User: The target is a bacterial cytoplasmic protein, or possibly one domain of it.

Target sequence: MVGVLKLGLILAENHSLKGKRGVLKSIQARVSNQFNVSVAECGDQELWQSAVLGFSAIGSSRQVVEATLREIVEFVDGLGLAQVNDSDIEFFYC

Starting minibinder: SLEADIERFRRWLAGVRASFERHRALVAGGDAESRQEFAHVGEALPIAKATEPKVRTQEDIAILNVMLAGIAKVLSQVVAEVRRKRAAQ

Folding the sequences together gives this model.
Amino acid sequence: MVGVLKLGLILAENHSLKGKRGVLKSIQARVSNQFNVSVAECGDQELWQSAVLGFSAIGSSRQVVEATLREIVEFVDGLGLAQVNDSDIEFFYC
Amino acid sequence: SLEADIERFRRWLAGVRASFERHRALVAGGDAESRQEFAHVGEALPIAKATEPKVRTQEDIAILNVMLAGIAKVLSQVVAEVRRKRAAQ
Repeated sequence: MVGVLKLGLILAENHSLKGKRGVLKSIQARVSNQFNVSVAECGDQELWQSAVLGFSAIGSSRQVVEATLREIVEFVDGLGLAQVNDSDIEFFYC
Repeated sequence: SLEADIERFRRWLAGVRASFERHRALVAGGDAESRQEFAHVGEALPIAKATEPKVRTQEDIAILNVMLAGIAKVLSQVVAEVRRKRAAQ
């Protein structure tokens, strides 16, 4: 089964798309270094102070996949690089 | 366009599925951990394929692209690890 997390982020002090890309690259690198997931920007691409990052995890157990994705939310929140605004996890089954 | 993005996803998915099938024999000779991770890829690929017809919006295809990227990443890592361990024999 596959789980996808959409994580809404606020970058209140950011004033450029270049600055936003720098923050997002840092978050993506830190997550990729700690977790075996893919990460990509999947929303709010034209906004300077808002972003949506998508994360995916695969596995045999919903409980394990959900736990991994919830750990990512807490990990990103703890980095202090952006404010976590909302999170949404969707599960996909065969 | 959304249709172009869907078609690009289809081609990418076909490529990942082909890679999965090409490496089946290699990974069968790997350790239990590698075989288990490969099996997870094999279970995830049909999910990605089944989800594609449900795409309605740009956000939907962005989600599918994230999903497929994750599947492809795990596949690549498993294959590389099995090859690395064989080279160290």

Expert: Every structure and effect described here is a computed prediction, not a measurement.

User: Could you give me your best estimate of whether the binder edits H40Y and I47L strengthen, weaken or preserve binding?

Expert: They weaken it, by this prediction. In the starting binder, H40 rests against target I58, G59 and S60, while I47 meets both ends of the target chain, at M1, V2, F92, Y93 and C94. The variant cannot be placed reliably, so its contacts offer no explanation. The starting design remains the parent sequence for the next round.

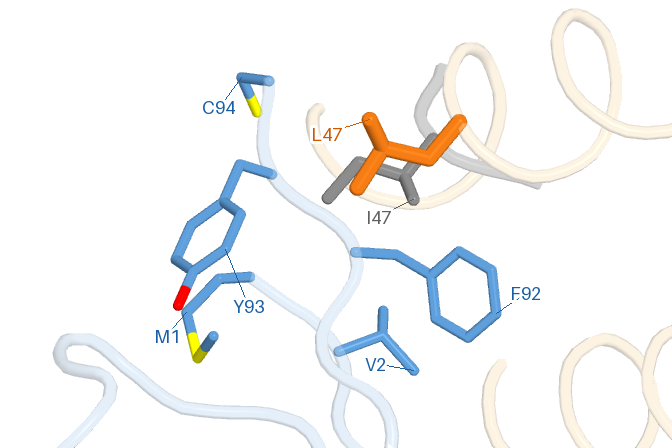
I47L beside target M1, V2, F92, Y93 and C94, with the old side chain gray, the new one orange and target residues blue. Throughout, dashed lines are the polar contacts of just the one model drawn; the description keeps to bonds found in a majority of the models.

User: If the binder carried G70Q, would its binding get stronger?

Expert: Yes, it is predicted to get much stronger. Glycine at this spot on helix 3 offers only a backbone hydrogen bond to target S38. Glutamine keeps that, adds hydrogen bonds to the backbones and side chains of target N36 and S38, and lies against V37, S38, S56 and A57. Its amide can both donate and accept hydrogen bonds, which probably suits these polar groups and outweighs some lost helix 2 packing. G70Q joins the parent sequence.

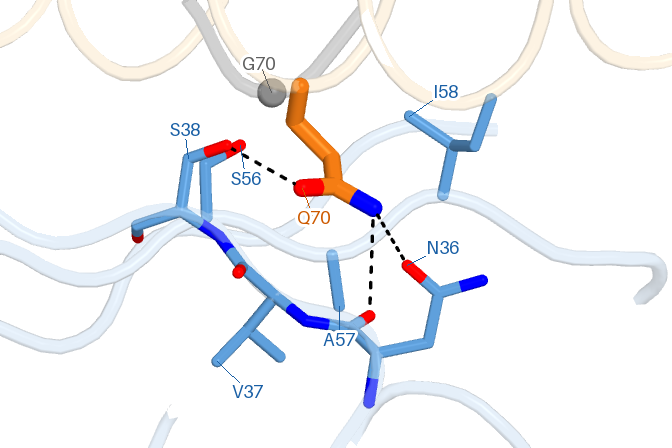
G70Q with target N36, V37, S38, S56, A57 and I58.

User: I'm worried I47F with I71A might wreck binding. Should I be?

Expert: Yes, binding is predicted to worsen sharply. On helix 2, I47 touches target V2, F92, Y93 and C94, but phenylalanine keeps only F92, perhaps because a flat ring fits poorly between the chain ends. Binder position 71 only grazes target I58 either way. That points toward I47F, though the edits are not separated. Neither is kept.

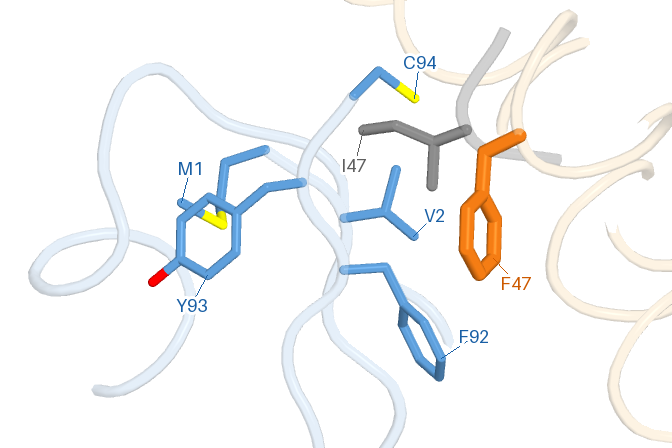
I47F with target M1, V2, F92, Y93 and C94.

User: Where does the variant with P46E and M67I land relative to the parent sequence?

Expert: Above it, in the predictions. Binder position 46 touches target C94 before and after, while position 67 keeps target V2 and trades F92 for V4. Binder A44 also regains target I58, and I47 regains M1. Removing proline may steady helix 2, and branched isoleucine may nest well against the two valines, but the credit cannot be divided. Both edits carry forward.

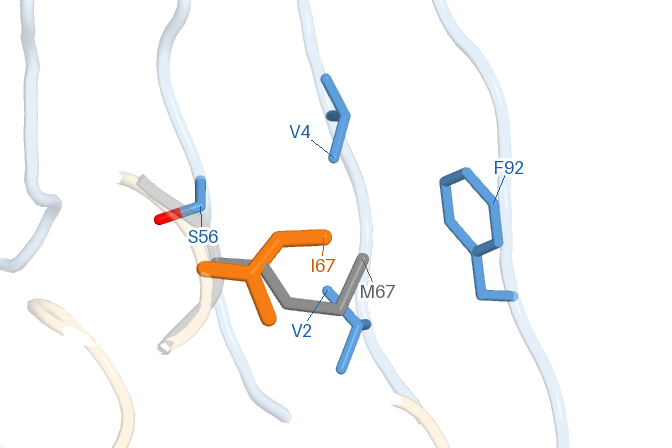
M67I with target V2, V4, S56 and F92.

User: How does E59W alter the way the binder recognises the target?

Expert: Predicted recognition worsens. Binder E59, on helix 3, forms a salt bridge with target K6. Tryptophan lies against target K6, G43 and V52 but has no charge, so the added packing apparently fails to repay the lost pairing. The parent sequence keeps E59.

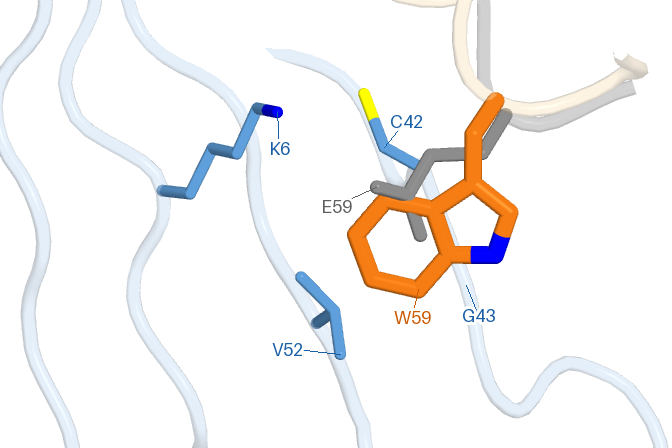
E59W with target K6, C42, G43 and V52.

User: By your best estimate, do A62I and Q70T strengthen, weaken or preserve binding?

Expert: They weaken it greatly, as modelled. Binder position 62 touches target C42 with either side chain. T70 forms hydrogen bonds with target S38 and the S56 backbone, but loses glutamine's bonds to N36 and its contact with V37 and I58. Threonine may be too short to span this site, although A62I could contribute too. Both are dropped.

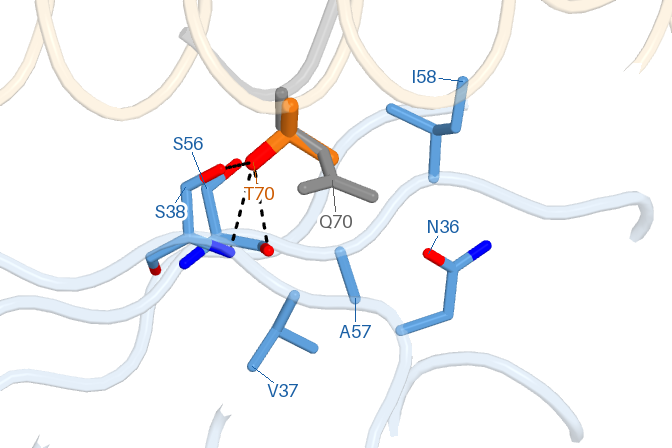
Q70T with target N36, V37, S38, S56, A57 and I58.

User: With I47Y and I67M, would the binder hold the target more tightly?

Expert: No, its predicted hold is far weaker. Like phenylalanine, tyrosine at 47 retains only target F92, giving up M1, V2, Y93 and C94. Restoring methionine at 67 swaps target V4 back for F92. A poorly fitting ring is again plausible, but this round also undoes half of a favorable pair. The parent sequence stands.

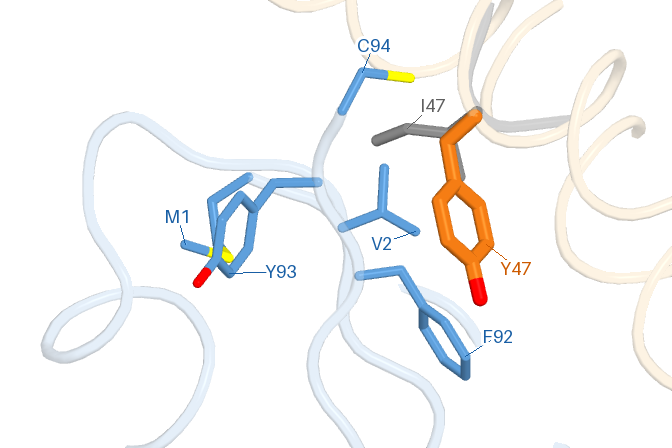
I47Y with target M1, V2, F92, Y93 and C94.

User: Should I worry that I47S and V66E might spoil binding?

Expert: Yes, expect a large loss. The variant has no dependable modelled position, so only the old contacts offer clues. Serine is probably too small and polar to replace I47 between the target's chain ends. Glutamate may bury a charge where binder V66 sits against target S38, A40, F55 and S56. Neither edit is retained.

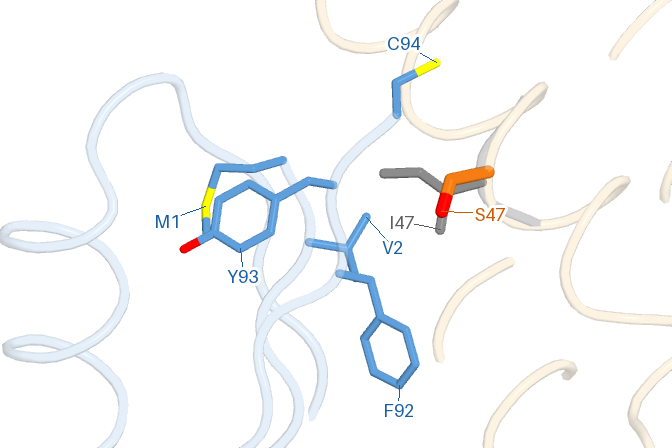
I47S laid onto the parent's pose, with target M1, V2, F92, Y93 and C94.

User: Where does I47F combined with A69Y rank against the parent sequence?

Expert: Far below it, by prediction. F47 again keeps only target F92, and binder A44 loses target I58. Position 69 on helix 3 hardly reaches target S38 as either alanine or tyrosine. The recurring loss with different partner edits strengthens the inference that an aromatic ring is unsuitable at 47. Both edits are set aside.

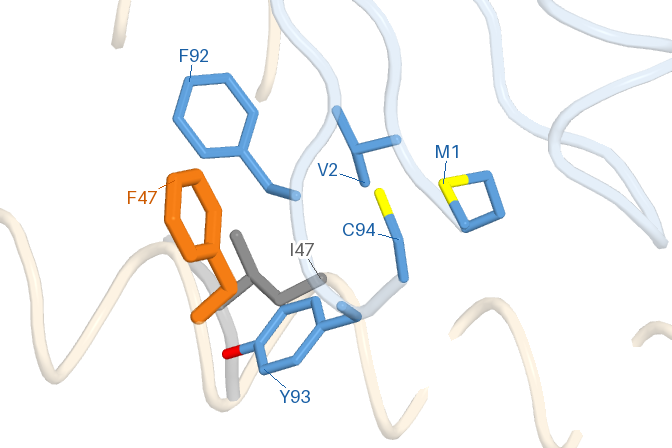
I47F with target M1, V2, F92, Y93 and C94.

User: What do A44R and A69M do to recognition of the target?

Expert: It is predicted to become much worse. In the parent sequence, A44 on helix 2 sits against target I58, and A69 only brushes target S38. A long, charged arginine might be hard to accommodate beside that hydrophobic isoleucine, but there is no trustworthy pose to confirm this or clear A69M. Both alanines stay.

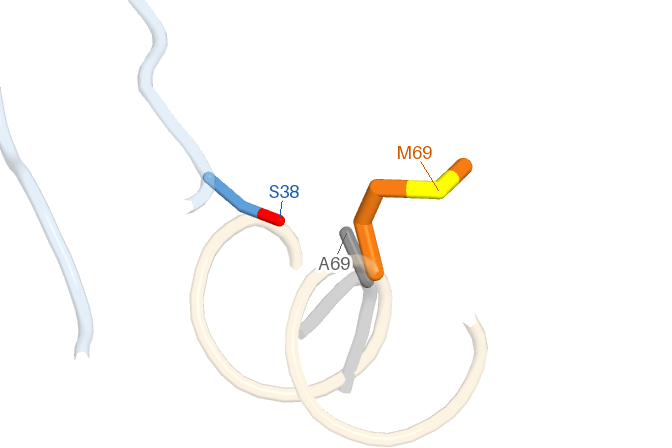
A69M laid onto the parent's pose, with target S38.

User: What is your estimate for A44W with Q70E: stronger, weaker or preserved binding?

Expert: Much weaker, as computed. The placement is too uncertain to give new contacts. Tryptophan could crowd target I58, where binder A44 fits. Glutamate has glutamine's length, but its charged end cannot donate hydrogen bonds, which could disrupt the network with target N36 and S38. Neither goes forward.

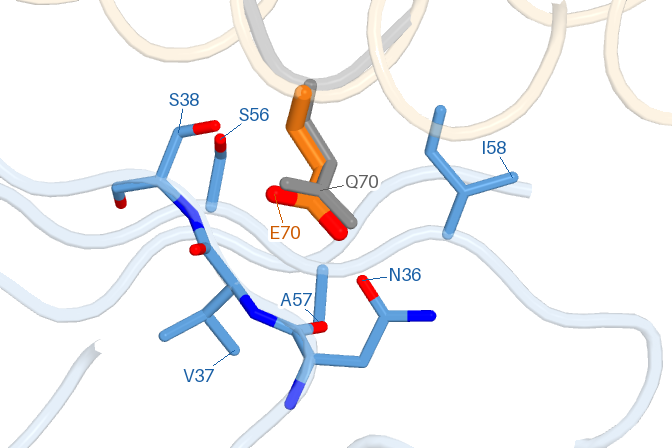
Q70E laid onto the parent's pose, with target N36, V37, S38, S56, A57 and I58.

User: Would V66A alone make binding stronger?

Expert: No, it is expected to weaken it severely. From helix 3, V66 presses against the target's strands at S38, A40, F55 and S56. Alanine preserves the backbone hydrogen bond to S56 but loses all that packing. Since this edit comes alone, it is good evidence that valine's bulk matters here. V66 stays.

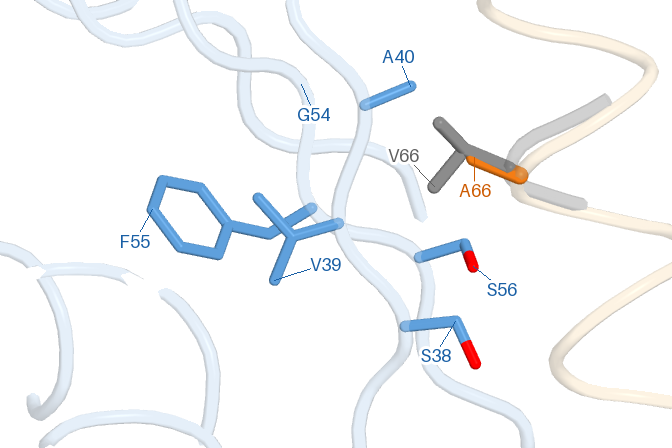
V66A with target S38, V39, A40, G54, F55 and S56.

User: Is there reason to fear for binding with H40D and Q70R?

Expert: Yes, predicted binding falls steeply. Binder position 40 shifts its contact from target S60 to G59. R70 covers much the same surface as glutamine but makes none of its side-chain hydrogen bonds. Binder K73 and Q77 also lose their bonds to target V37 and N36, respectively. Filling this site is probably not enough without the polar pairing, though H40D's share is unknown. The parent sequence is unchanged.

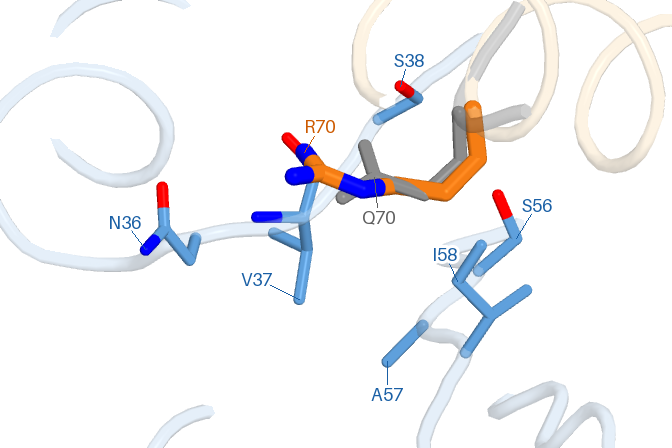
Q70R with target N36, V37, S38, S56, A57 and I58.

User: Where do I71A and Q77R put the design relative to the parent sequence?

Expert: Below it, as modelled. Binder I71 now rests on target I58, which alanine scarcely reaches. Further along helix 3, Q77 forms a hydrogen bond with target N36, whereas arginine only skims it. Either loss could explain the decline, which comes despite a new bond from binder E43 to the backbone of target M1. Neither edit is adopted.

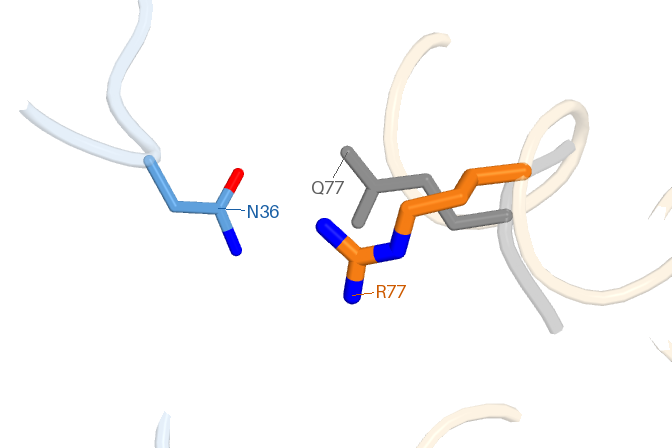
Q77R with target N36.

User: How does recognition change with A44M and Q70N?

Expert: It deteriorates markedly in the prediction, and no reliable pose emerges to show why. Asparagine keeps the amide but is one carbon shorter, so it may not bridge target N36 and S38 as Q70 does. Methionine may also be too large for alanine's place against target I58. Both are discarded.

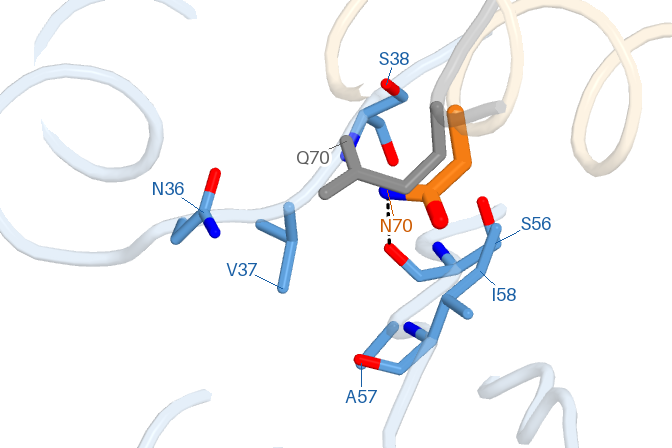
Q70N laid onto the parent's pose, with target N36, V37, S38, S56, A57 and I58.

User: Would you estimate that H40D and T51L strengthen, weaken or preserve binding?

Expert: They strengthen it, by this prediction. Both sit on helix 2. H40 only touches target S60, while aspartate contacts G59 and S60 and forms a hydrogen bond with the S60 backbone. T51 hardly meets target F92, while leucine settles against it. A hydrogen bond acceptor plausibly suits the loop, and a larger hydrophobic group the ring, but neither effect is isolated. Both enter the parent sequence.

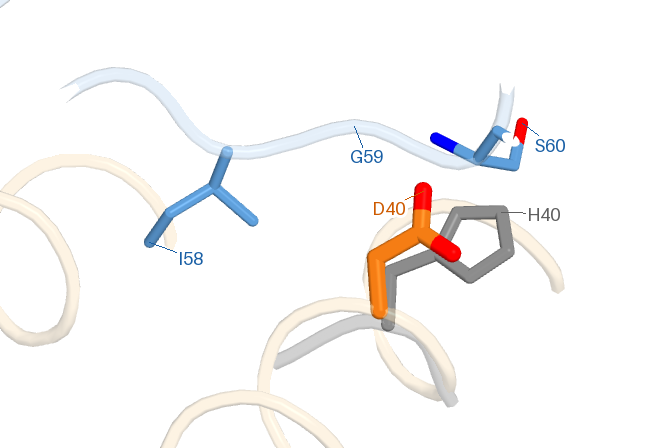
H40D with target I58, G59 and S60.

User: If the binder carried L51Q and K73L, would binding get stronger?

Expert: No, predicted binding stays about the same. Glutamine at 51 still lies against target F92. Leucine at 73 loses lysine's hydrogen bond to the target V37 backbone and makes only glancing contacts, while binder Q70 loses its bond to the side chain of target N36 and gains contact with A57. The contacts do not explain why those losses cost so little. The parent sequence is retained.

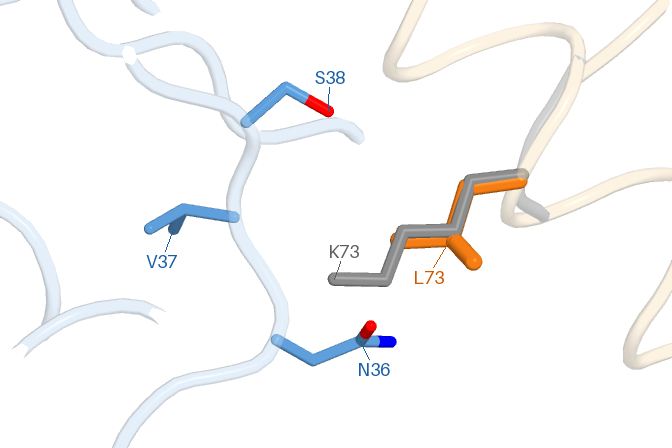
K73L with target N36, V37 and S38.

User: Which design ranks best overall?

Expert: The one carrying H40D, P46E, T51L, M67I and G70Q. It ranks far above the start and has a confidently predicted interface.

Final sequence: SLEADIERFRRWLAGVRASFERHRALVAGGDAESRQEFADVGEALEIAKALEPKVRTQEDIAILNVILAQIAKVLSQVVAEVRRKRAAQ

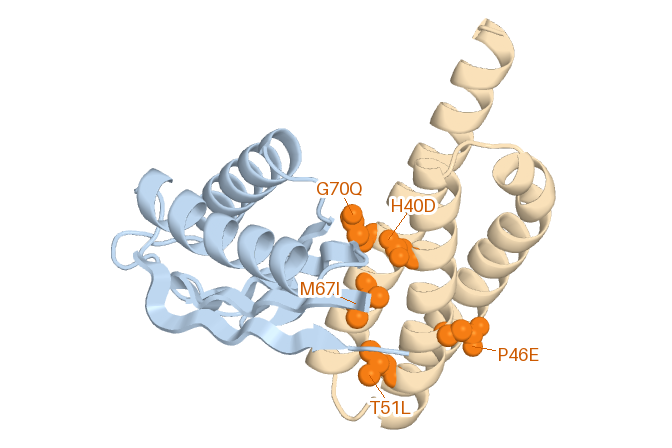
The final complex, with the target pale blue, the binder pale orange and side chains that differ from the start as orange spheres.

User: What does this target want from a binder?

Expert: The predictions favor two helices that combine close packing on the target's strands with well-placed polar groups. The clearest evidence comes from single edits on helix 3: glutamine at 70 to bond with target N36 and S38, valine at 66 to pack around A40, F55 and S56, and glutamate at 59 to pair with K6.

Paired edits, less decisively, favor isoleucine at binder position 47 between the target's chain ends, isoleucine at 67 against target V2 and V4, and a small alanine at 44 beside target I58. They also support binder D40 near the target's S60 loop, glutamate over proline at 46, and keeping binder I71 and Q77. Positions 51 and 73 appear more tolerant.

The predictions argue against shrinking position 66 or replacing the charge at 59 with an aromatic ring. With the caution that these edits came in pairs, they also disfavor aromatics, leucine or serine at 47, bulky residues at 44, a charge at 66, and shorter or charged substitutes for glutamine at 70.